# Mutating a minibinder against ErpA

The target was the iron-sulfur cluster insertion protein ErpA from Clostridia.

Target sequence: MKNVTISEEAYNEFKAFLEENKITDFNIRINFAGFACSGPIFNISVSTAADADEVEKINDITFMYEKSLIEQFGGFIILSSEENEGNGLSLKPVIEPEGGCGGSCAGCH

Starting binder sequence: NSPASAEEIRNFVFFLNFLINQLLAEVKKGTLSKKEIEAGYKEIRDLFESYAKDSSELREILRKKMAELKEKIKKALQ

Backbone model:
Amino acid sequence: MKNVTISEEAYNEFKAFLEENKITDFNIRINFAGFACSGPIFNISVSTAADADEVEKINDITFMYEKSLIEQFGGFIILSSEENEGNGLSLKPVIEPEGGCGGSCAGCH
Amino acid sequence: NSPASAEEIRNFVFFLNFLINQLLAEVKKGTLSKKEIEAGYKEIRDLFESYAKDSSELREILRKKMAELKEKIKKALQ
């Protein structure tokens, strides 16, 4: 089952980011960190799988996340900076929740 | 009041760098207003102050990283 969508370009950029941060353990947990003006923020960390985690391996990287996050957000999309319109390597939900700023800070005033 | 473990420091810095890089890319693209840049900066700082809790070590790392980010933003806006 595929819940993390990542292009070859985005994968290479993400792996380069891991290497820049001296990460040698490619076990990456995705978790929910809260809402900001720009929308939901997801934590990424080097971790081991918990009993409730789903595990998805993509090439050399193992992604882990709670099933409840898939139910809430529909999955995750990792975009290269270019795919993200030059706004940097990013992790976005498939389903954008209502109540965020919709990708604009105009509502943060 | 326990010292931060090496794993805690690594994950703190890893996630912090992830968000810092996104903000800096947005600043360099030139699509953010000054207020939006300030809001993004504050959001990162506030989130990671919460993660640092009472750890003086993580707080110092955050202080240094946010100061570096501020300088990079100034340079990108020149």

All structures and binding effects described here were predicted by a model, and none was measured experimentally.

## 1. N11M

With N11M, predicted binding was much weaker than for the starting design, the first template. Asn11, in binder helix 1, had rested against target Ser45 and Val46 and hydrogen-bonded to the Val46 backbone. Methionine still touched Val46 but could not supply that bond, which probably helped anchor the helix.

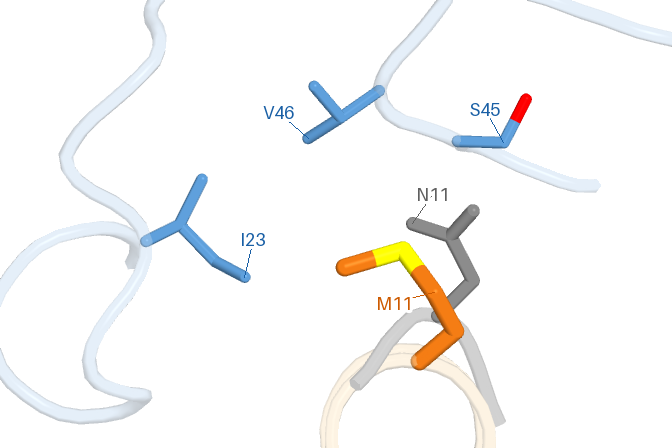
N11M is shown with the old side chain gray, the new one orange, and target Ile23, Ser45 and Val46 blue. Only one of the repeated predictions is pictured each time, with dashes for its possible hydrogen bonds; a bond that most other predictions lack is treated as absent in the text.

## 2. N11H/F14V

The helix 1 variant N11H/F14V was predicted to bind far worse. Binder Phe14 had occupied a largely hydrophobic patch formed by target Phe17, Leu18, Asn21, Ile23, Ile28, Ile44 and Ser45, whereas the smaller valine reached only Phe17 and Asn21. Binder His11 lacked the hydrogen bond to target Val46, and the pose shifted. Either mutation could have been responsible.

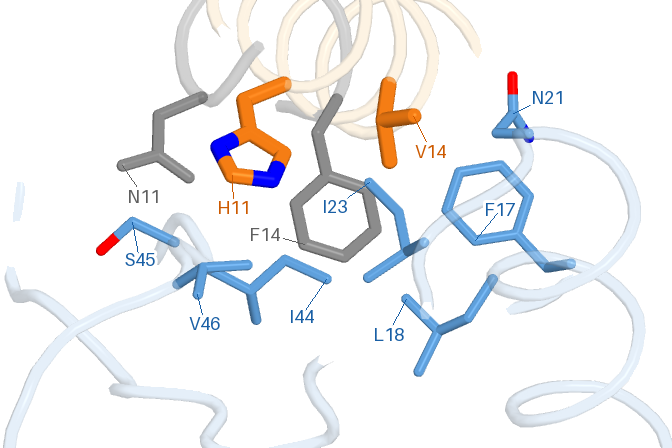
F14V and N11H are shown with target Phe17, Asn21, Ile23, Ile44 and Val46.

## 3. F14Y

F14Y made binding much less likely, by the model. The variant could not be placed reliably on the target, so its contacts were unknown. Tyrosine added only a hydroxyl to the binder's ring, suggesting that the hydrophobic patch had little room for extra length or a buried polar group.

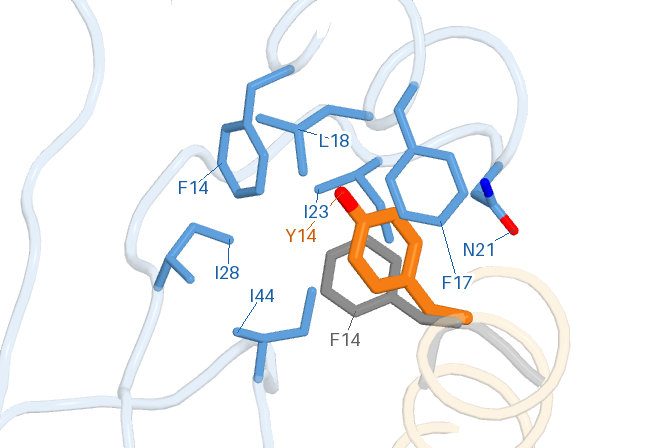
F14Y is laid onto the template's pose beside target Phe17, Leu18, Ile28 and Ile44.

## 4. R10F/N11Y/F15Y

Predicted binding fell sharply with R10F/N11Y/F15Y, and no dependable complex emerged. In the template's helix 1, Arg10 had lain against target Ile23 and Val46, and Phe15 against target Ala33, Phe42 and Asn43. Both were replaced along with the hydrogen-bonding Asn11, so the loss could not be assigned to one mutation.

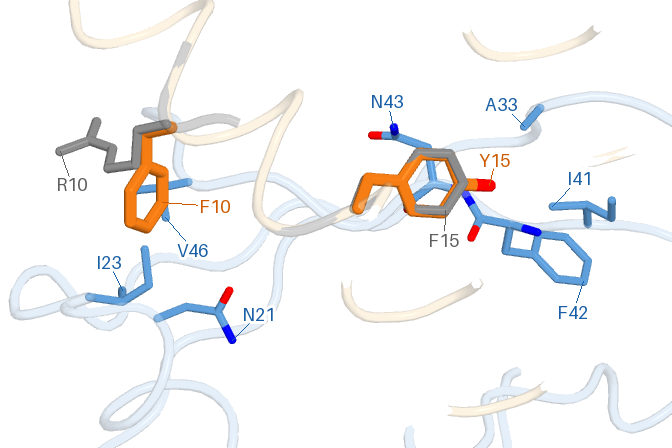
R10F and F15Y are laid onto the template's pose near target Ile23, Ala33, Phe42 and Val46.

## 5. R10M

R10M alone was predicted to bind far worse, and the binder's placement became uncertain. Methionine might have seemed suited to target Ile23 and Val46, but arginine could offer them a hydrocarbon stem while presenting a polar tip to water. That combination may have mattered here.

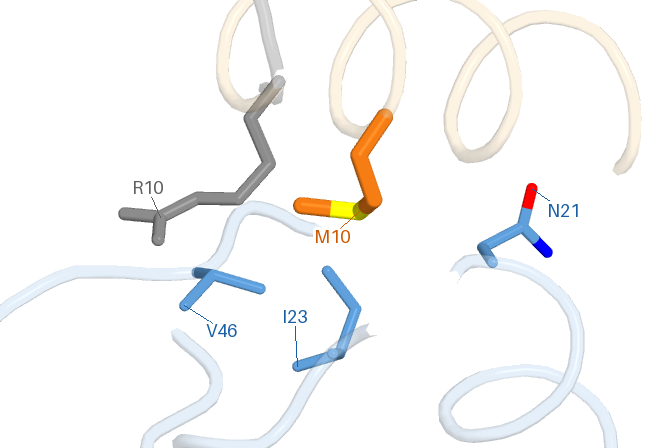
R10M is shown with target Asn21, Ile23 and Val46.

## 6. A25N/Y51N

The model rated A25N/Y51N much less likely to bind and found no convincing arrangement for it. Binder Ala25, in helix 1, had sat against target Asn87, while Tyr51, in helix 2, had grazed target Ala33 and Asn43. Crowding at position 25 and loss of the aromatic ring at 51 were both plausible causes.

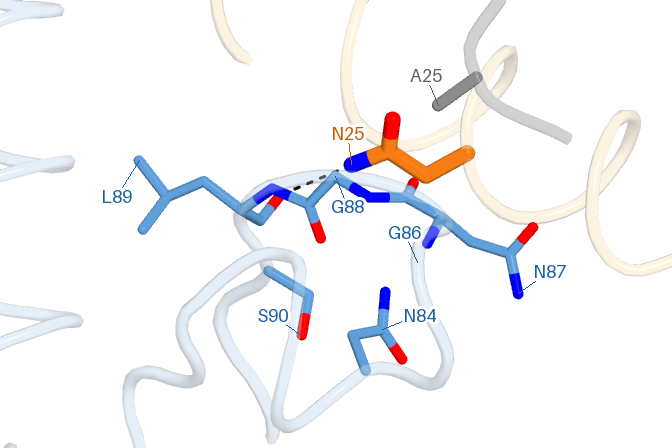
A25N is shown near target Gly86, Asn87 and Gly88.

## 7. V13Y/Q22H/E26H

For V13Y/Q22H/E26H, all in helix 1, predicted binding was far weaker. Binder Gln22 had hydrogen-bonded to the backbone of target Leu89, Glu26 had met target Asn87, and Val13 had brushed target Asn21. Histidine may have failed to reproduce glutamine's bond, but without a trustworthy pose the cause stayed unresolved.

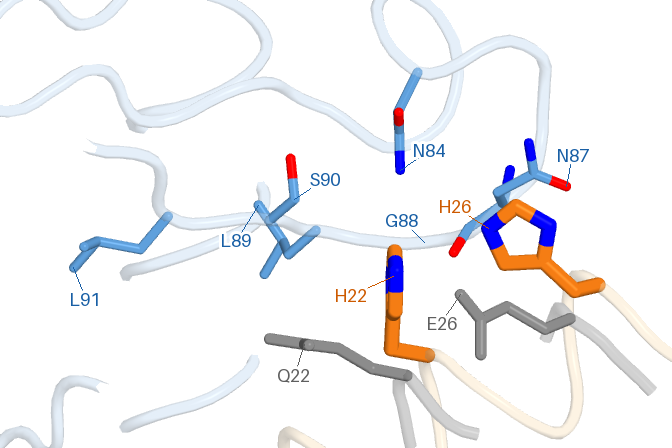
Q22H and E26H are shown with target Asn87, Leu89 and Ser90.

## 8. Y51E

Y51E weakened predicted binding. Glutamate gave up the binder tyrosine's light contact with target Ala33 and Asn43, and binder Phe15 also lost touch with Ala33. The ring may therefore have supported neighbouring packing in a way that a smaller, charged side chain could not.

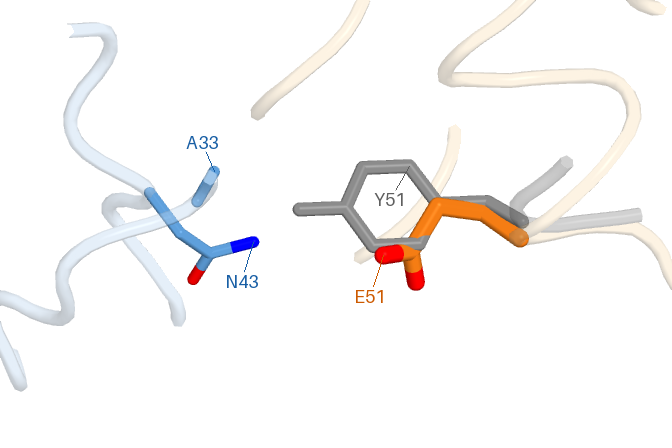
Y51E is shown beside target Ala33 and Asn43.

## 9. V13I/L16M/L23F

V13I/L16M/L23F left predicted binding essentially unchanged and was not retained. None of the new helix 1 side chains consistently reached the target, although binder Gln22 gained packing against target Leu89. These hydrophobic exchanges were presumably tolerated because they lay outside the main interface.

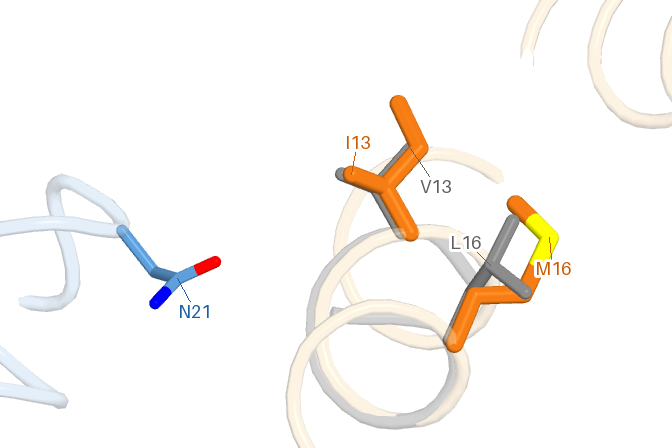
V13I and L16M are shown with target Asn21.

## 10. E7F/F18L/K29Y

The helix 1 variant E7F/F18L/K29Y was predicted to bind much worse, and its docking was unreliable. Binder Phe18 had nestled among target Phe17, Ile44, Leu89, Ser90 and Leu91, a site that leucine may have underfilled. However, the variant also replaced Lys29, which had hydrogen-bonded to the backbone of target Glu85, and Glu7, which had skimmed target Val46.

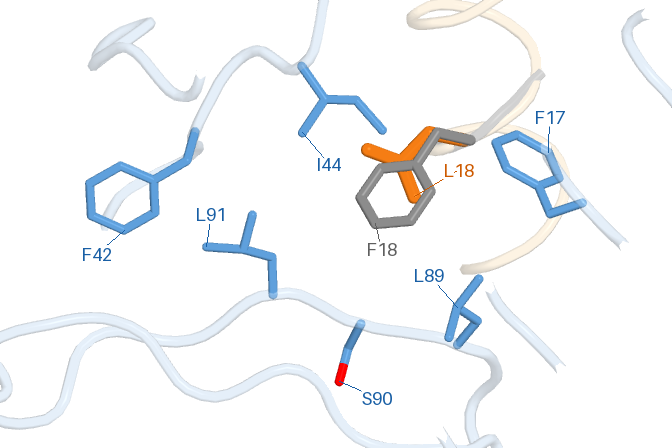
F18L is laid onto the template's pose among target Phe17, Ile44, Leu89 and Leu91.

## 11. E26K

E26K strengthened predicted binding, and this variant became the template. Binder Lys26 lay against target Asn87 just as glutamate had, so the contacts did not explain the gain. A positive charge may have better suited a target loop that included the acidic Glu85, although no salt bridge appeared.

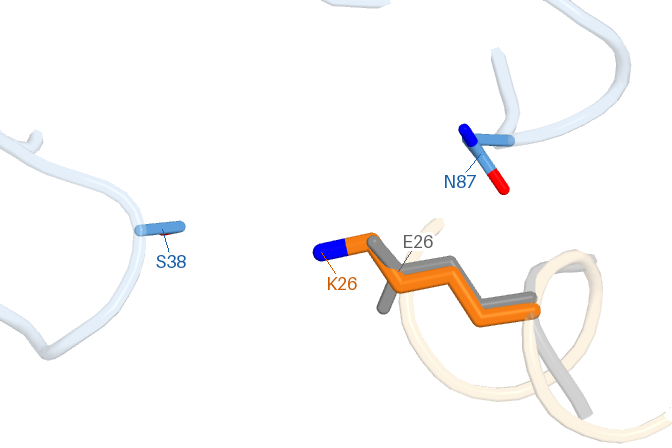
E26K is shown with target Ser38 and Asn87.

## 12. R10M

On the new template, R10M again made predicted binding far weaker. This time a pose was obtained, with binder Met10 still touching target Ile23 and Val46. Binder Phe15 lost target Ala33, while binder Tyr51 gained a hydrogen bond to target Asn43. These small changes hardly accounted for the drop, suggesting that hydrophobic contact alone was insufficient at position 10.

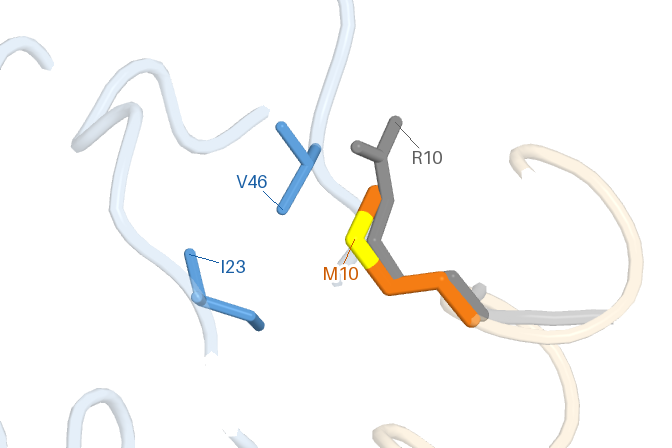
R10M is shown beside target Ile23 and Val46.

## 13. E49T

By the model, E49T was about as likely to bind as the template, which was kept. Neither glutamate nor threonine at this helix 2 position engaged the target steadily, consistent with the neutral result.

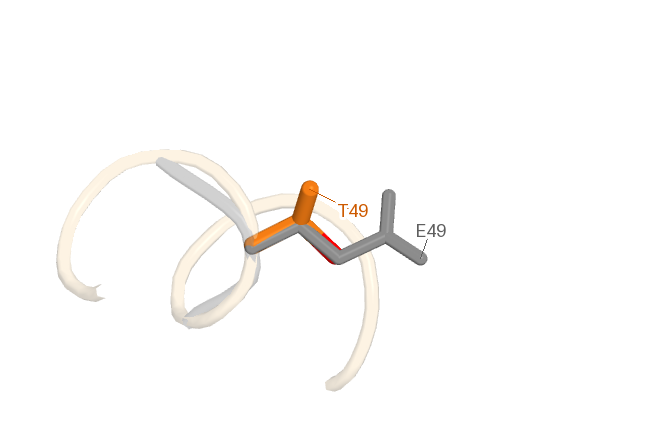
E49T is shown with no target residue close enough to draw.

## 14. R10Q/S50R

R10Q/S50R made little difference to predicted binding and was not carried forward. Binder Gln10 kept target Ile23 but lost Val46, and Arg50, in helix 2, made no lasting target contact. Set beside R10M, this suggested that position 10 needed a polar tip more than a charge, although compensation by S50R could not be excluded.

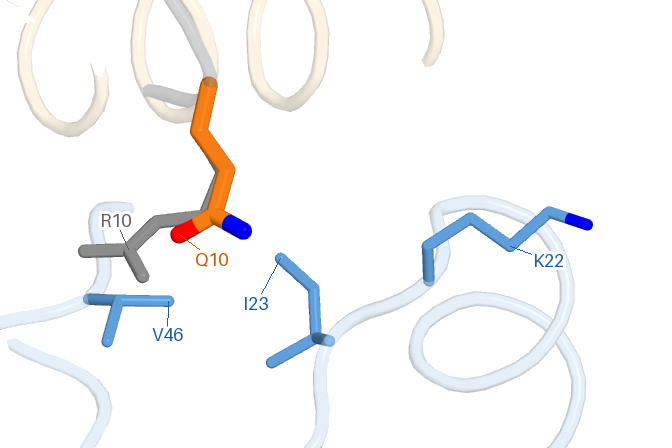
R10Q is shown with target Lys22, Ile23 and Val46.

## 15. F14L/D54G

F14L/D54G was predicted to bind better and became the template. Binder Leu14 retained target Phe17, Leu18, Asn21, Ile23 and Ile44 while giving up Ile28 and Ser45, and binder Gln22 lost target Ser90. Leucine thus covered more of the patch than valine had, without tyrosine's hydroxyl. Gly54 lay in a binder loop away from the target but might have eased its turn, so neither mutation could be credited alone.

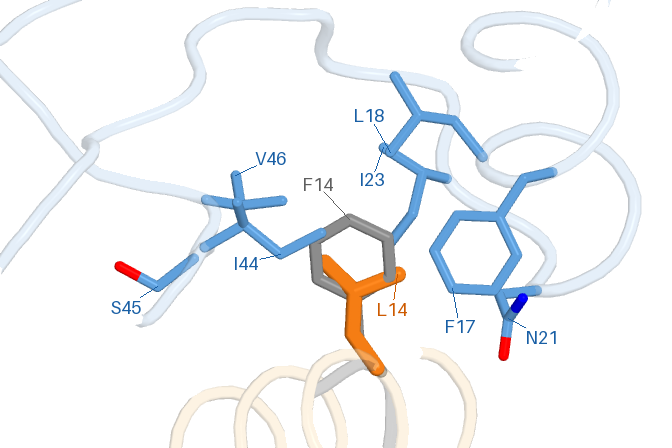
F14L is shown among target Phe17, Leu18, Asn21, Ile23 and Ile44.

## 16. S2P/K35A/S50R

With S2P/K35A/S50R, predicted binding grew stronger, and all three mutations entered the template. Binder Pro2, in a loop, and Ala35, in helix 2, stayed clear of the target. Binder Arg50 just reached target Ala33, and its neighbour Tyr51 gained a hydrogen bond to target Asn43. That bond may have helped, although it had also appeared in variant 12 and so was no guarantee of improvement.

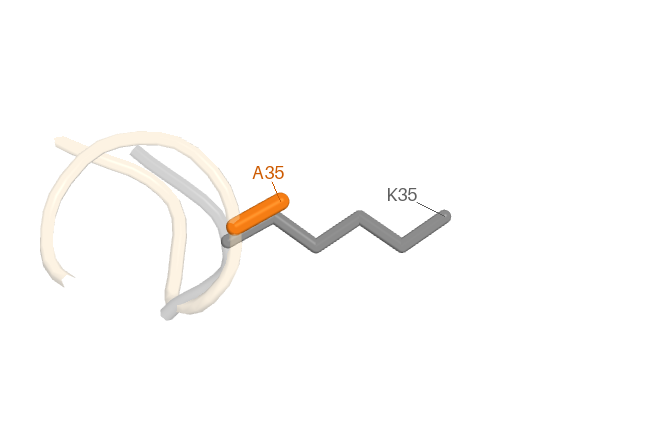
K35A is shown with no target residue near enough to include.

## 17. E8D/L14F/Y51E

The model made E8D/L14F/Y51E far less likely to bind. Binder Glu51 lost the hydrogen bond to target Asn43, and binder Leu19 parted from target Ile41. The restored Phe14 regained target Ser45, while position 8, in helix 1, remained outside the interface. Variant 8 pointed to Y51E as a likely contributor, but the other mutations could have added to the loss.

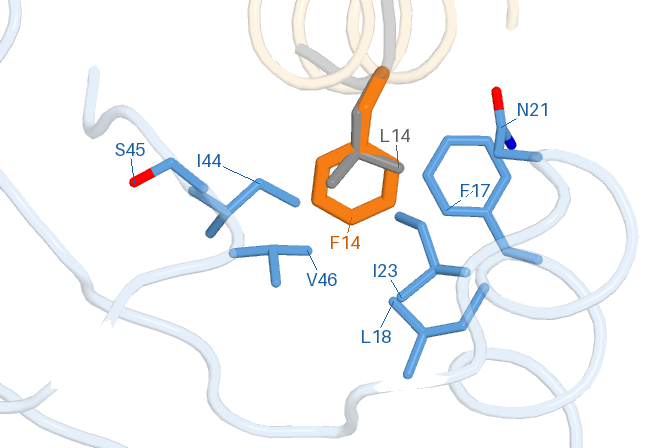
L14F is shown among target Phe17, Leu18, Ile23, Ile44 and Ser45.

## 18. K29Y/R50W

K29Y/R50W was predicted to bind worse, so the template stood. Binder Tyr29 only skirted target Glu85, Gly86 and Asn87, without lysine's hydrogen bond to the Glu85 backbone, and Trp50 found no steady partner. Binder Tyr51 also lost its bond to target Asn43, and binder Glu43 its contact with target Ala36. The new rings apparently offered little to replace those interactions.

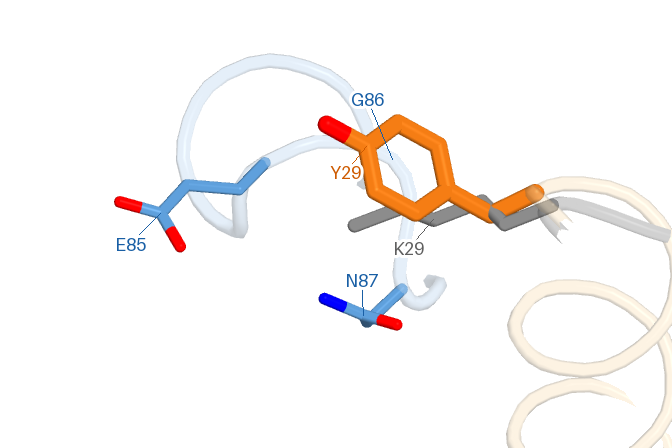
K29Y is shown beside target Glu85, Gly86 and Asn87.

## The final design

The best design was variant 16, which carried S2P/F14L/E26K/K35A/S50R/D54G relative to the start. It was predicted to bind far better than the starting design, with a confidently modelled interface.

Final binder sequence: NPPASAEEIRNFVLFLNFLINQLLAKVKKGTLSKAEIEAGYKEIRDLFERYAKGSSELREILRKKMAELKEKIKKALQ

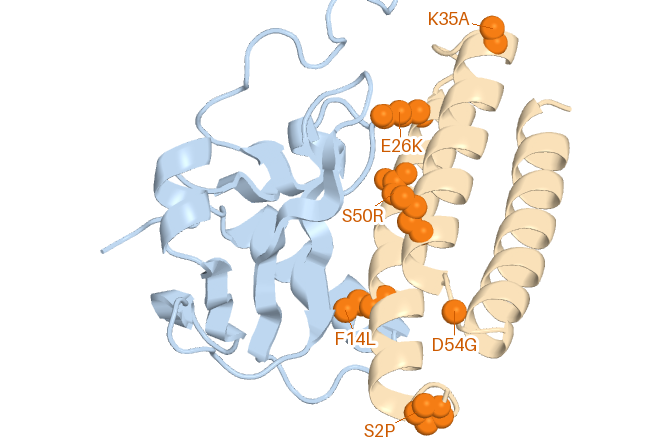
The final complex is shown with the target pale blue, the binder pale orange, and side chains that differ from the start as orange spheres.

## What ErpA wants from a binder

The predictions favored a hydrophobic face on binder helix 1. Leu14 met the target patch around Phe17, Leu18 and Ile23, Phe18 lay against target Ile44, Leu89 and Leu91, and Phe15 and Leu19 covered the target strand around Ile41. Leucine or phenylalanine suited position 14, whereas tyrosine was strongly disfavored. Valine at 14, tyrosine at 15 and leucine at 18 also fared poorly, though only tested alongside other mutations.

Around this face, the favored design had polar side chains that hydrogen-bonded to the target backbone: binder Asn11 to Val46, Gln22 to Leu89, Lys29 to Glu85 and Glu43 to Cys37. Binder Asn17 and Tyr51 bonded to target Asn21 and Asn43, respectively. The predictions also preferred lysine to glutamate at binder position 26 and a long side chain with a polar tip at 10. They argued against methionine at 10 or 11, glutamate at 51 and, less certainly, tyrosine at 29.